# A nanobody against a Mammaliicoccus DUF771 protein

A glutamate near the end of a helix is the landmark on this surface of the DUF771 domain-containing protein from Mammaliicoccus. The surrounding helices mix charged side chains with leucines and isoleucines. Every structure and binding effect described here is computed, not measured.

Target sequence: MNTLLNIDLLNELIDQRVDEKLKELRNEQLPREMTMKELVAETGWSEYYIKKNIINRNYFRRKIEPFTTFSKNGRGKFSFDRRKMIEFIEEYKEEIIERAKNG

Starting nanobody: QVQLVESGGALVQPGGSLRLSCAASGFLFLLFPIRWYRQAPGKEREWVAYISLFFGRTSYEDSVKGRFTISRDDARNTVYLQMNSLKPEDTAVYYCAKAYTPSDEDDADSWGQGTQVTVSS

The predicted pose of the binder on its target:
């Protein structure tokens, strides 16, 4: 009941709410499809790294297949559902890096 | 229409620090990665630092790694470049621009006037 207001905690909650709202705005305003080039920019991983450690690894490939369009026979380009790919990276980034170290 | 305004440039001594700001008037700033560039007298414009949109992934040109830090305050619609341990070779006009990738060759859609940083004793 008589809890003192913690200014630092309040500022953290405000920052979190602002970040959440900006993420929602970006998802509403950006194209739903995300390109490989955009994924490279967001992660800092090369296209080779992404292919080797996500697309060509069965464990991760099964997770992204429902929202990924794969390049076929040199036609078309990789594309991903932006929201789902961002969520996938947020959830699995550390595991992707760890598995990449073990080959 | 997006208008980018750089500020914070000054005359400083070697070893000093400056913080540059890149502010925009509009919603498009929040929708794009941001890159800092610089152009020294008689040289071509070169990239300096990059920050991505969703993850805040940063990358830097080799000569500024460990000395410069790019950061983003989306609530204030502003990107910053903190420059530490400044050297005479950092003397340049600094520009910010929206970007799509850290390694893309594409020019920025438009350039502001930039902000002058001069490092001399």
């Amino acid at each position: 009941m008589n809890t003192l207001l913690n200014i630092d905690l309040l500022n953290e909650l405000i920052d979190q709410r602002v970040d959440e709202k900006l993420k929602e705005l970006r998802n509403e305003q950006l194209p739903r499809e995300m390109t490989m080039k955009e994924l490279v920019a967001e992660t800092g991983w090369s296209e080779y790294y992404i292919k080797k450690n996500i697309i060509n690894r069965n464990y991760f490939r099964r997770k992204i297949e429902p929202f990924t369009t794969f390049s076929k026979n040199g036609r078309g380009k990789f594309s991903f559902d932006r929201r789902k790919m961002i969520e996938f990276i947020e959830e699995y980034k550390e595991e992707i890096i760890e598995r990449a170290k073990n080959g | 229409q997006v208008q980018l305004v750089e500020s914070g440039g000054a005359l400083v001594q070697p070893g000093g620090s400056l913080r540059l700001s890149c502010a925009a008037s509009g919603f498009l700033f929040l929708l794009f990665p941001i890159r800092w560039y610089r152009q020294a007298p008689g040289k071509e414009r070169e990239w300096v630092a990059y920050i991505s949109l969703f993850f805040g992934r940063t990358s830097y040109e080799d000569s500024v790694k460990g000395r410069f830090t790019i950061s983003r305050d989306d609530a204030r619609n502003t990107v910053y470049l903190q420059m530490n341990s400044l050297k005479p070779e950092d003397t340049a006009v600094y520009y910010c621009a929206k970007a799509y990738t850290p390694s893309d060759e594409d020019d920025a859609d438009s350039w502001g006037q930039g902000t002058q940083v001069t490092v001399s004793s």

Numbering runs sequentially along each chain, with no antibody scheme, and that glutamate is target Glu42. Each mutant carries swaps in the binder and is compared with the reference, the best design so far.

## CDR2 and its neighbouring loops

The starting nanobody has no reliable placement on the target, so its residues have no assignable contacts. We begin with Ser52 to Asn and Phe55 to Ile in CDR2, plus Asp104 to Trp in CDR3. Where these swaps are made, predicted affinity falls. The mutant's placement is also uncertain, leaving no structural explanation.

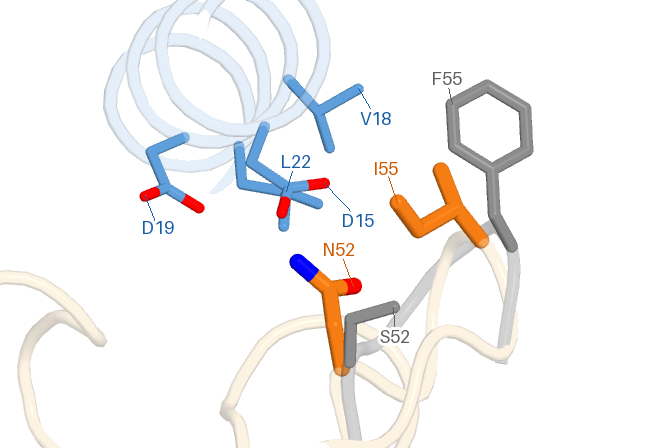
Ser52 to Asn and Phe55 to Ile, with the old binder overlaid on the new pose: old side chains gray, new ones orange, and target Asp15, Val18, Asp19 and Leu22 blue. Here and below, any dashes link polar atoms that lie close in one sampled model; the text goes by what most predictions agree on, which may be fewer bonds.

Arg57 to Asp reverses a charge in CDR2. All told, this mutant is predicted to bind more weakly. Neither version docks convincingly, so we cannot blame a particular charge pair.

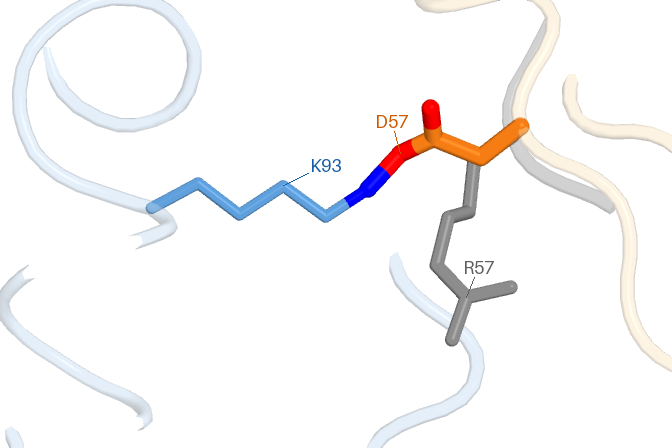
Arg57 to Asp with target Lys93, the old binder overlaid on the new pose.

Phe55 to Tyr adds a hydroxyl to a CDR2 ring. After this swap, the binder is expected to lose affinity relative to the reference. There is still no dependable interface to interpret.

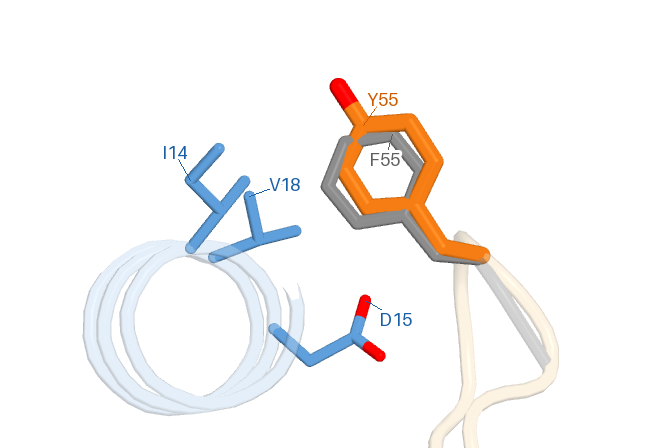
Phe55 to Tyr with target Ile14, Asp15 and Val18, overlaid on the new pose.

Leu30 to Tyr in CDR1 comes with Ser52 to Phe and Arg57 to Ile, which make CDR2 greasier. So, mutant against reference: the mutant is computed to bind more weakly. The added hydrophobic surface yields no settled placement.

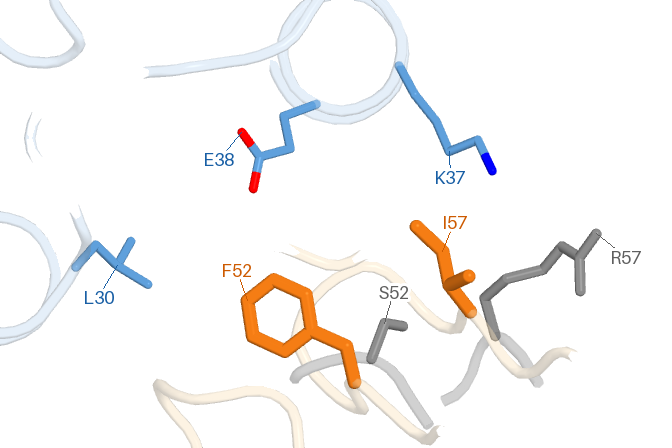
Arg57 to Ile and Ser52 to Phe with target Leu30, Lys37 and Glu38, overlaid on the new pose.

Next come Tyr50 to Pro and Leu53 to Phe in CDR2, with Asp104 to Thr. Versus the reference, this mutant is predicted to be the weaker binder. Proline might disturb the backbone leading into CDR2, but there are no trustworthy contacts to check.

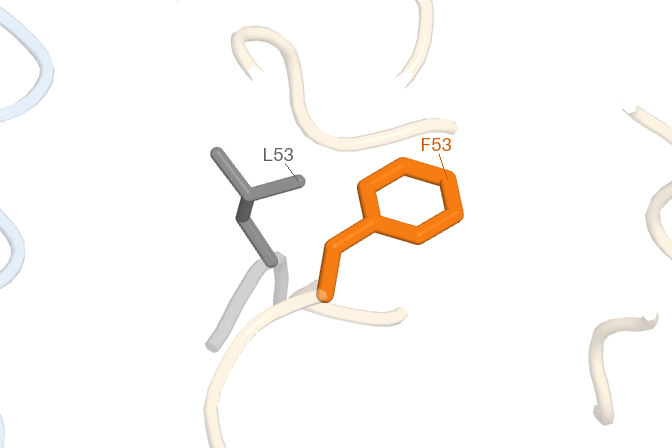
Leu53 to Phe, overlaid on the new pose, with no target residue near enough to draw.

Phe54 to Glu replaces a CDR2 ring with an acid. With this swap, predicted affinity climbs sharply, and the mutant becomes the reference. The nanobody now has a defined seat: its Glu54 forms a salt bridge with target Arg82, rests against Glu42 and Ile86, and hydrogen-bonds to Glu42 through its backbone. The charge pair may help locate the loop, although removing a bulky ring could matter as much.

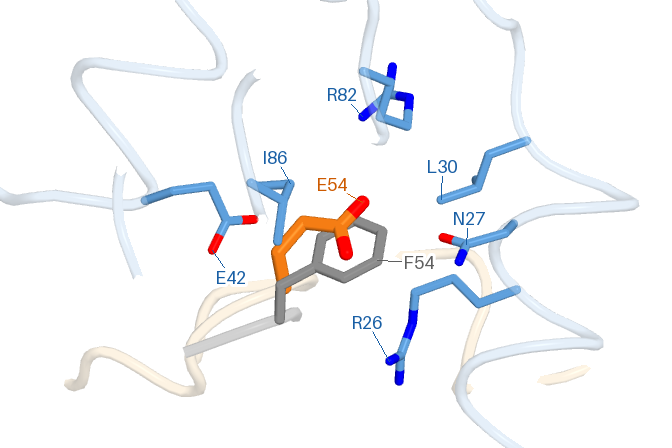
Phe54 to Glu among target Arg26, Leu30, Glu42, Arg82 and Ile86.

## Around target Arg26 and Leu30

Leu53 to Asp alters a residue that lies against target Arg26 and Leu30 and bonds through its backbone to Glu42. All told, the mutant is modelled as binding far more weakly. Its placement becomes uncertain. Despite the nearby arginine, a carboxylate probably suits this partly nonpolar spot poorly.

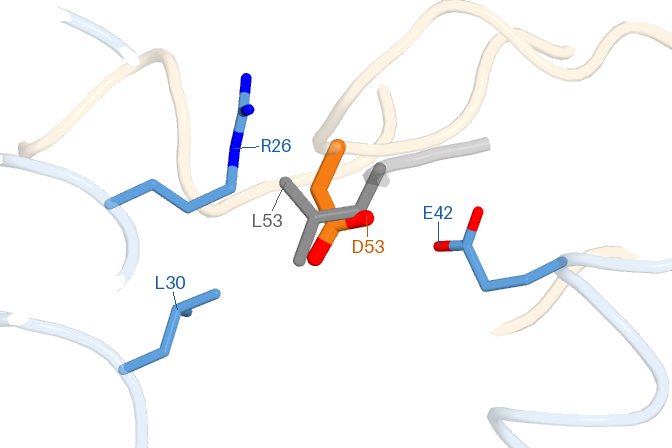
Leu53 to Asp laid onto the reference pose, with target Arg26, Leu30 and Glu42.

Another mutant combines Leu31 to Met, Leu53 to Val and Asp104 to Thr. Binder Leu31, in CDR1, touches target Gln29 and Leu30, beside the patch covered by binder Leu53, while Asp104 has no consistent partner. After these swaps, a large loss of affinity is predicted. The defined seat disappears, perhaps because both leucines covering target Leu30 change together, though no swap is isolated.

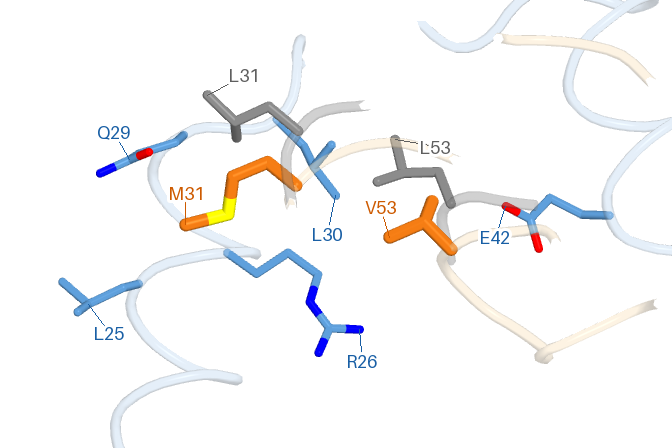
Leu31 to Met and Leu53 to Val with target Arg26, Gln29, Leu30 and Glu42.

## The helical surfaces flanking target Glu42

Phe55 to Leu arrives with Thr101 to Leu and Pro102 to Gly in CDR3. The phenylalanine contacts target Glu42, Ile86, Ile89 and Glu90, with a backbone bond to Glu42. The proline touches target Ala41, and the threonine has no lasting contact. So, mutant against reference: the mutant is predicted to bind far tighter, and all three swaps carry forward.

Binder Leu55 keeps the ring's contacts and adds target Thr43. Binder Leu101 reaches target Glu38, while Gly102 only grazes target Lys37, Glu38 and Ala41. Elsewhere, binder Leu30 and Leu31 gain target Leu25 and Arg26 respectively, and binder Ser52 bonds to the Glu42 backbone. A smaller side chain at 55 and a more flexible CDR3 may let the whole face settle, but the credit cannot be divided.

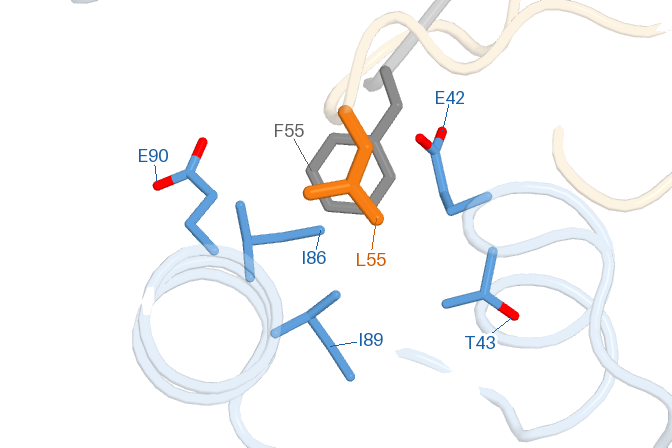
Phe55 to Leu with target Glu42, Thr43, Ile86, Ile89 and Glu90.

Leu30 to Ile, Leu53 to Val and Glu54 to Ile all introduce branching next to the backbone. Binder Leu30 lies along target Leu22, Leu25 and Arg26; the other leucine covers target Arg26 and Leu30, and the glutamate pairs with Arg82. Versus the reference, this is predicted to be much the weaker binder.

It stays docked but loses the salt bridge, the packing at 53 and the backbone bond from position 30 to target Arg26. Binder Tyr50 and Ser52 also release the target backbone. New contacts, including a backbone bond from Val53 to target Arg26, apparently do not compensate.

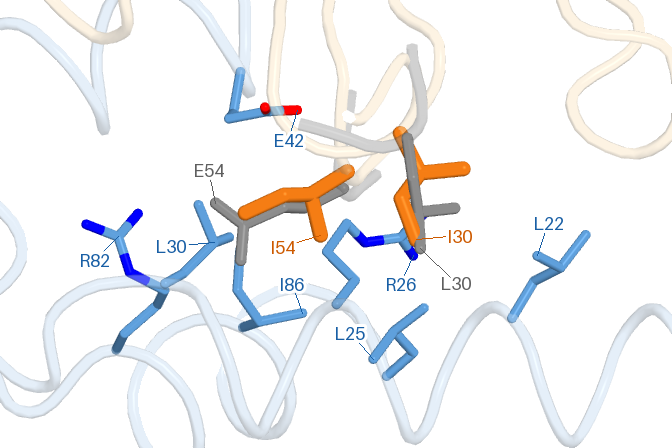
Glu54 to Ile and Leu30 to Ile with target Leu22, Leu25, Arg26, Glu42, Arg82 and Ile86.

Tyr50 to Phe, Glu54 to Met and Leu55 to Arg change the partners of the target's Ala41 backbone, Arg82, and Ile86 and Ile89, respectively. Where these swaps are made, computed affinity drops steeply. No reliable placement survives. Putting a charge against isoleucines while removing a hydroxyl and a salt bridge is a plausible combined cause.

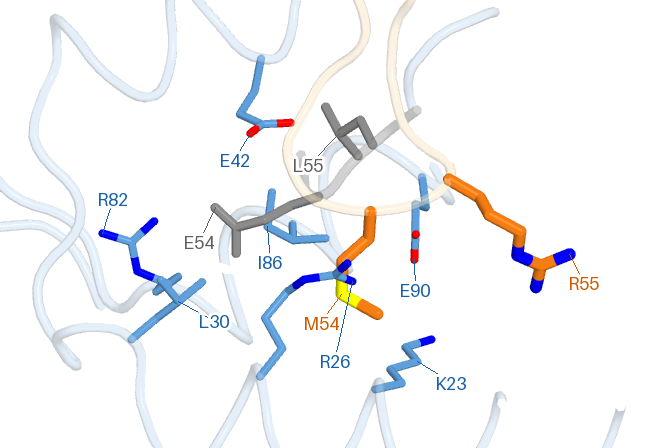
Glu54 to Met and Leu55 to Arg laid onto the reference pose, with target Glu42, Arg82, Ile86 and Glu90.

## The helix end from target Ala41 to Gly44

Leu53 to Val now accompanies Glu54 to Ser and Arg57 to Asn. The leucine covers target Arg26 and Leu30, the glutamate pairs with Arg82, and the arginine bonds to the backbone of target Ala41, Glu42 and Thr43. All told, the mutant is predicted to bind about equally well, and the reference stays.

Binder Val53 still touches target Leu30, Ser54 keeps the backbone bond to target Glu42, and Asn57 retains a bond to target Ala41. The salt bridge goes, as do the bonds from binder Tyr50 and Ser52 to the target backbone. In this combination, then, those interactions appear dispensable and valine is tolerated.

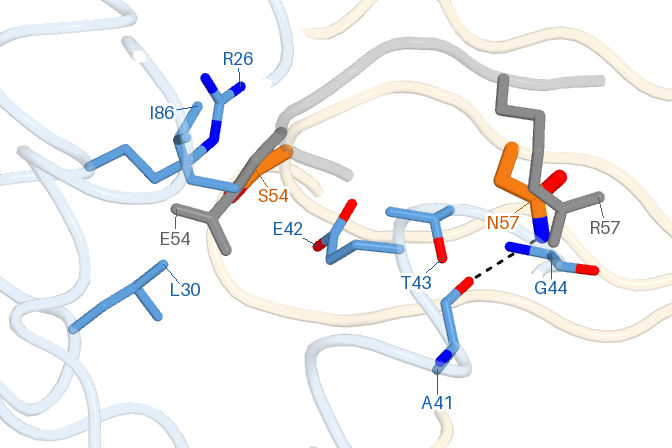
Glu54 to Ser and Arg57 to Asn with target Ala41, Glu42, Thr43, Gly44 and Ile86.

Ser52 to Arg enlarges a residue that hydrogen-bonds to both the backbone and side chain of target Glu42. After this swap, the binder is expected to lose a great deal of affinity. It no longer docks convincingly. Arginine complements the charge, but there is probably no room for it.

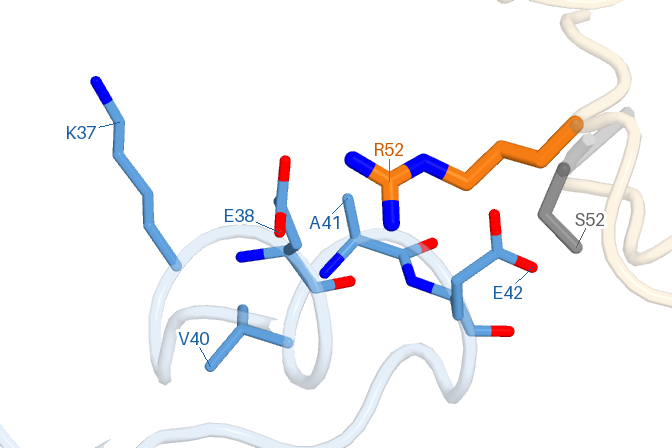
Ser52 to Arg laid onto the reference pose, with target Glu38, Ala41 and Glu42.

Ser52 to Arg is also combined with Glu54 to Pro and Gly102 to Pro. The serine and glutamate both bond to target Glu42, while the glycine skims Lys37, Glu38 and Ala41. So, mutant against reference: the mutant is predicted to be far weaker. Its placement is unresolved. The arginine alone could explain that, and proline at 54 also lacks a backbone NH to donate.

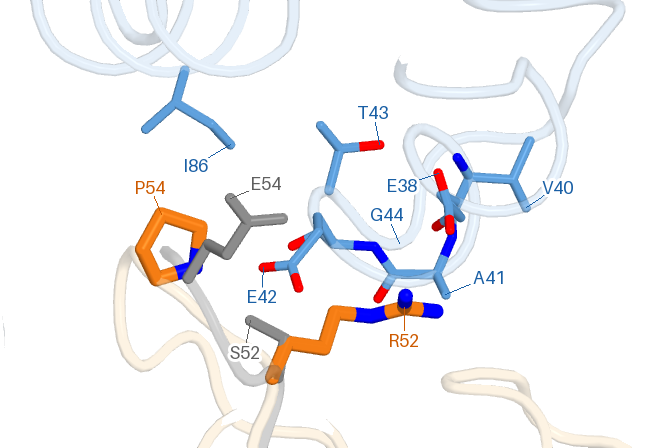
Glu54 to Pro and Ser52 to Arg laid onto the reference pose, with target Ala41, Glu42, Thr43 and Ile86.

Leu31 to Tyr comes with Arg57 to Lys and Gly102 to Ala. The leucine touches target Arg26, Gln29 and Leu30, the arginine bonds to the helix end, and the glycine brushes that helix. Versus the reference, the mutant is expected to be the weaker binder.

The tyrosine keeps the leucine's partners, and the alanine meets target Lys37 and Glu38. Binder Lys57 rests on target Thr43 and Gly44 without arginine's hydrogen bonds, and binder Tyr50 loses its bond too. Leaving the target Ala41 backbone with neither partner may be the cost, since asparagine at 57 still holds it.

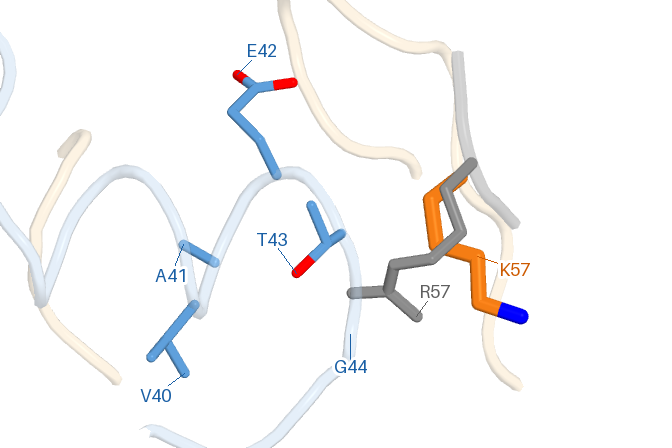
Arg57 to Lys with target Val40 through Gly44.

Tyr50 to Phe, Glu54 to Asp and Leu55 to Thr trim the side chains that meet target Ala41, Arg82 and the isoleucine pair. With these swaps, predicted affinity falls sharply. The nanobody has no clear seat. Threonine may cover the isoleucines poorly and aspartate may fall short of target Arg82, but the effects cannot be separated.

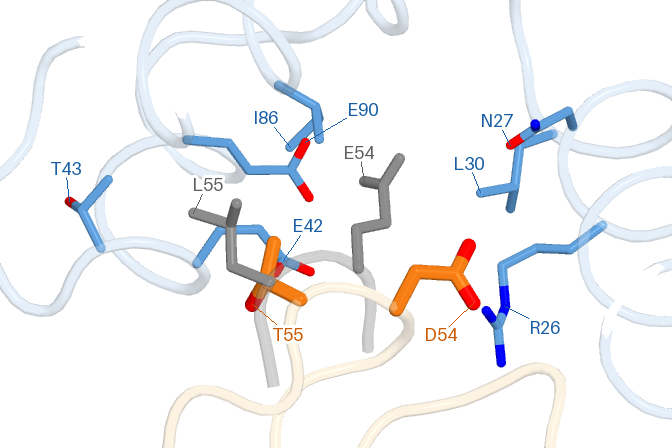
Glu54 to Asp and Leu55 to Thr laid onto the reference pose, with target Arg26, Glu42, Thr43, Ile86 and Glu90.

## The whole interface

The best design carries Phe54 to Glu, Phe55 to Leu, Thr101 to Leu and Pro102 to Gly. It is predicted to bind far better than the start, with moderate confidence in the modelled interface.

Its sequence: QVQLVESGGALVQPGGSLRLSCAASGFLFLLFPIRWYRQAPGKEREWVAYISLELGRTSYEDSVKGRFTISRDDARNTVYLQMNSLKPEDTAVYYCAKAYLGSDEDDADSWGQGTQVTVSS

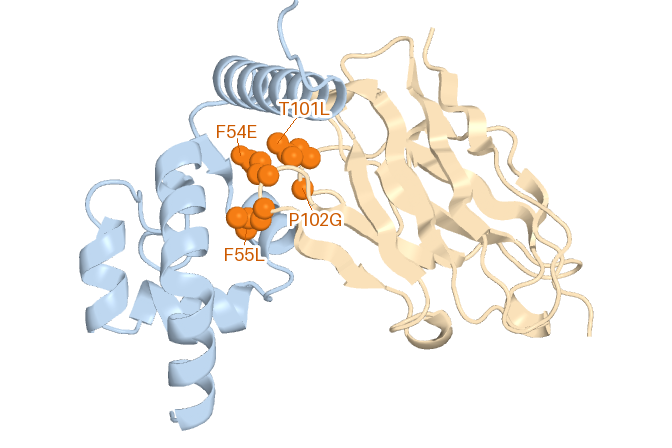
The whole complex, target pale blue and binder pale orange, with side chains that differ from the start as orange spheres.

The predictions favor a CDR2 that cradles target Glu42, using a small serine at 52 and the backbone of 53 through 55. Position 54 does well with glutamate facing target Arg82, although serine serves in one combination. Leucine at 55 suits target Ile86 and Ile89, and 57 seems to need a side chain that hydrogen-bonds to the helix end, as arginine and asparagine do.

Around this core, binder leucines 30, 31 and 53 cover the target from Leu22 to Leu30, and framework Asp74 pairs with target Arg26. Leucine at 101 and glycine at 102 are favored as a package with leucine at 55. The predictions argue most directly against arginine at 52, aspartate at 53 and phenylalanine at 54, and more tentatively against charged or polar side chains at 55.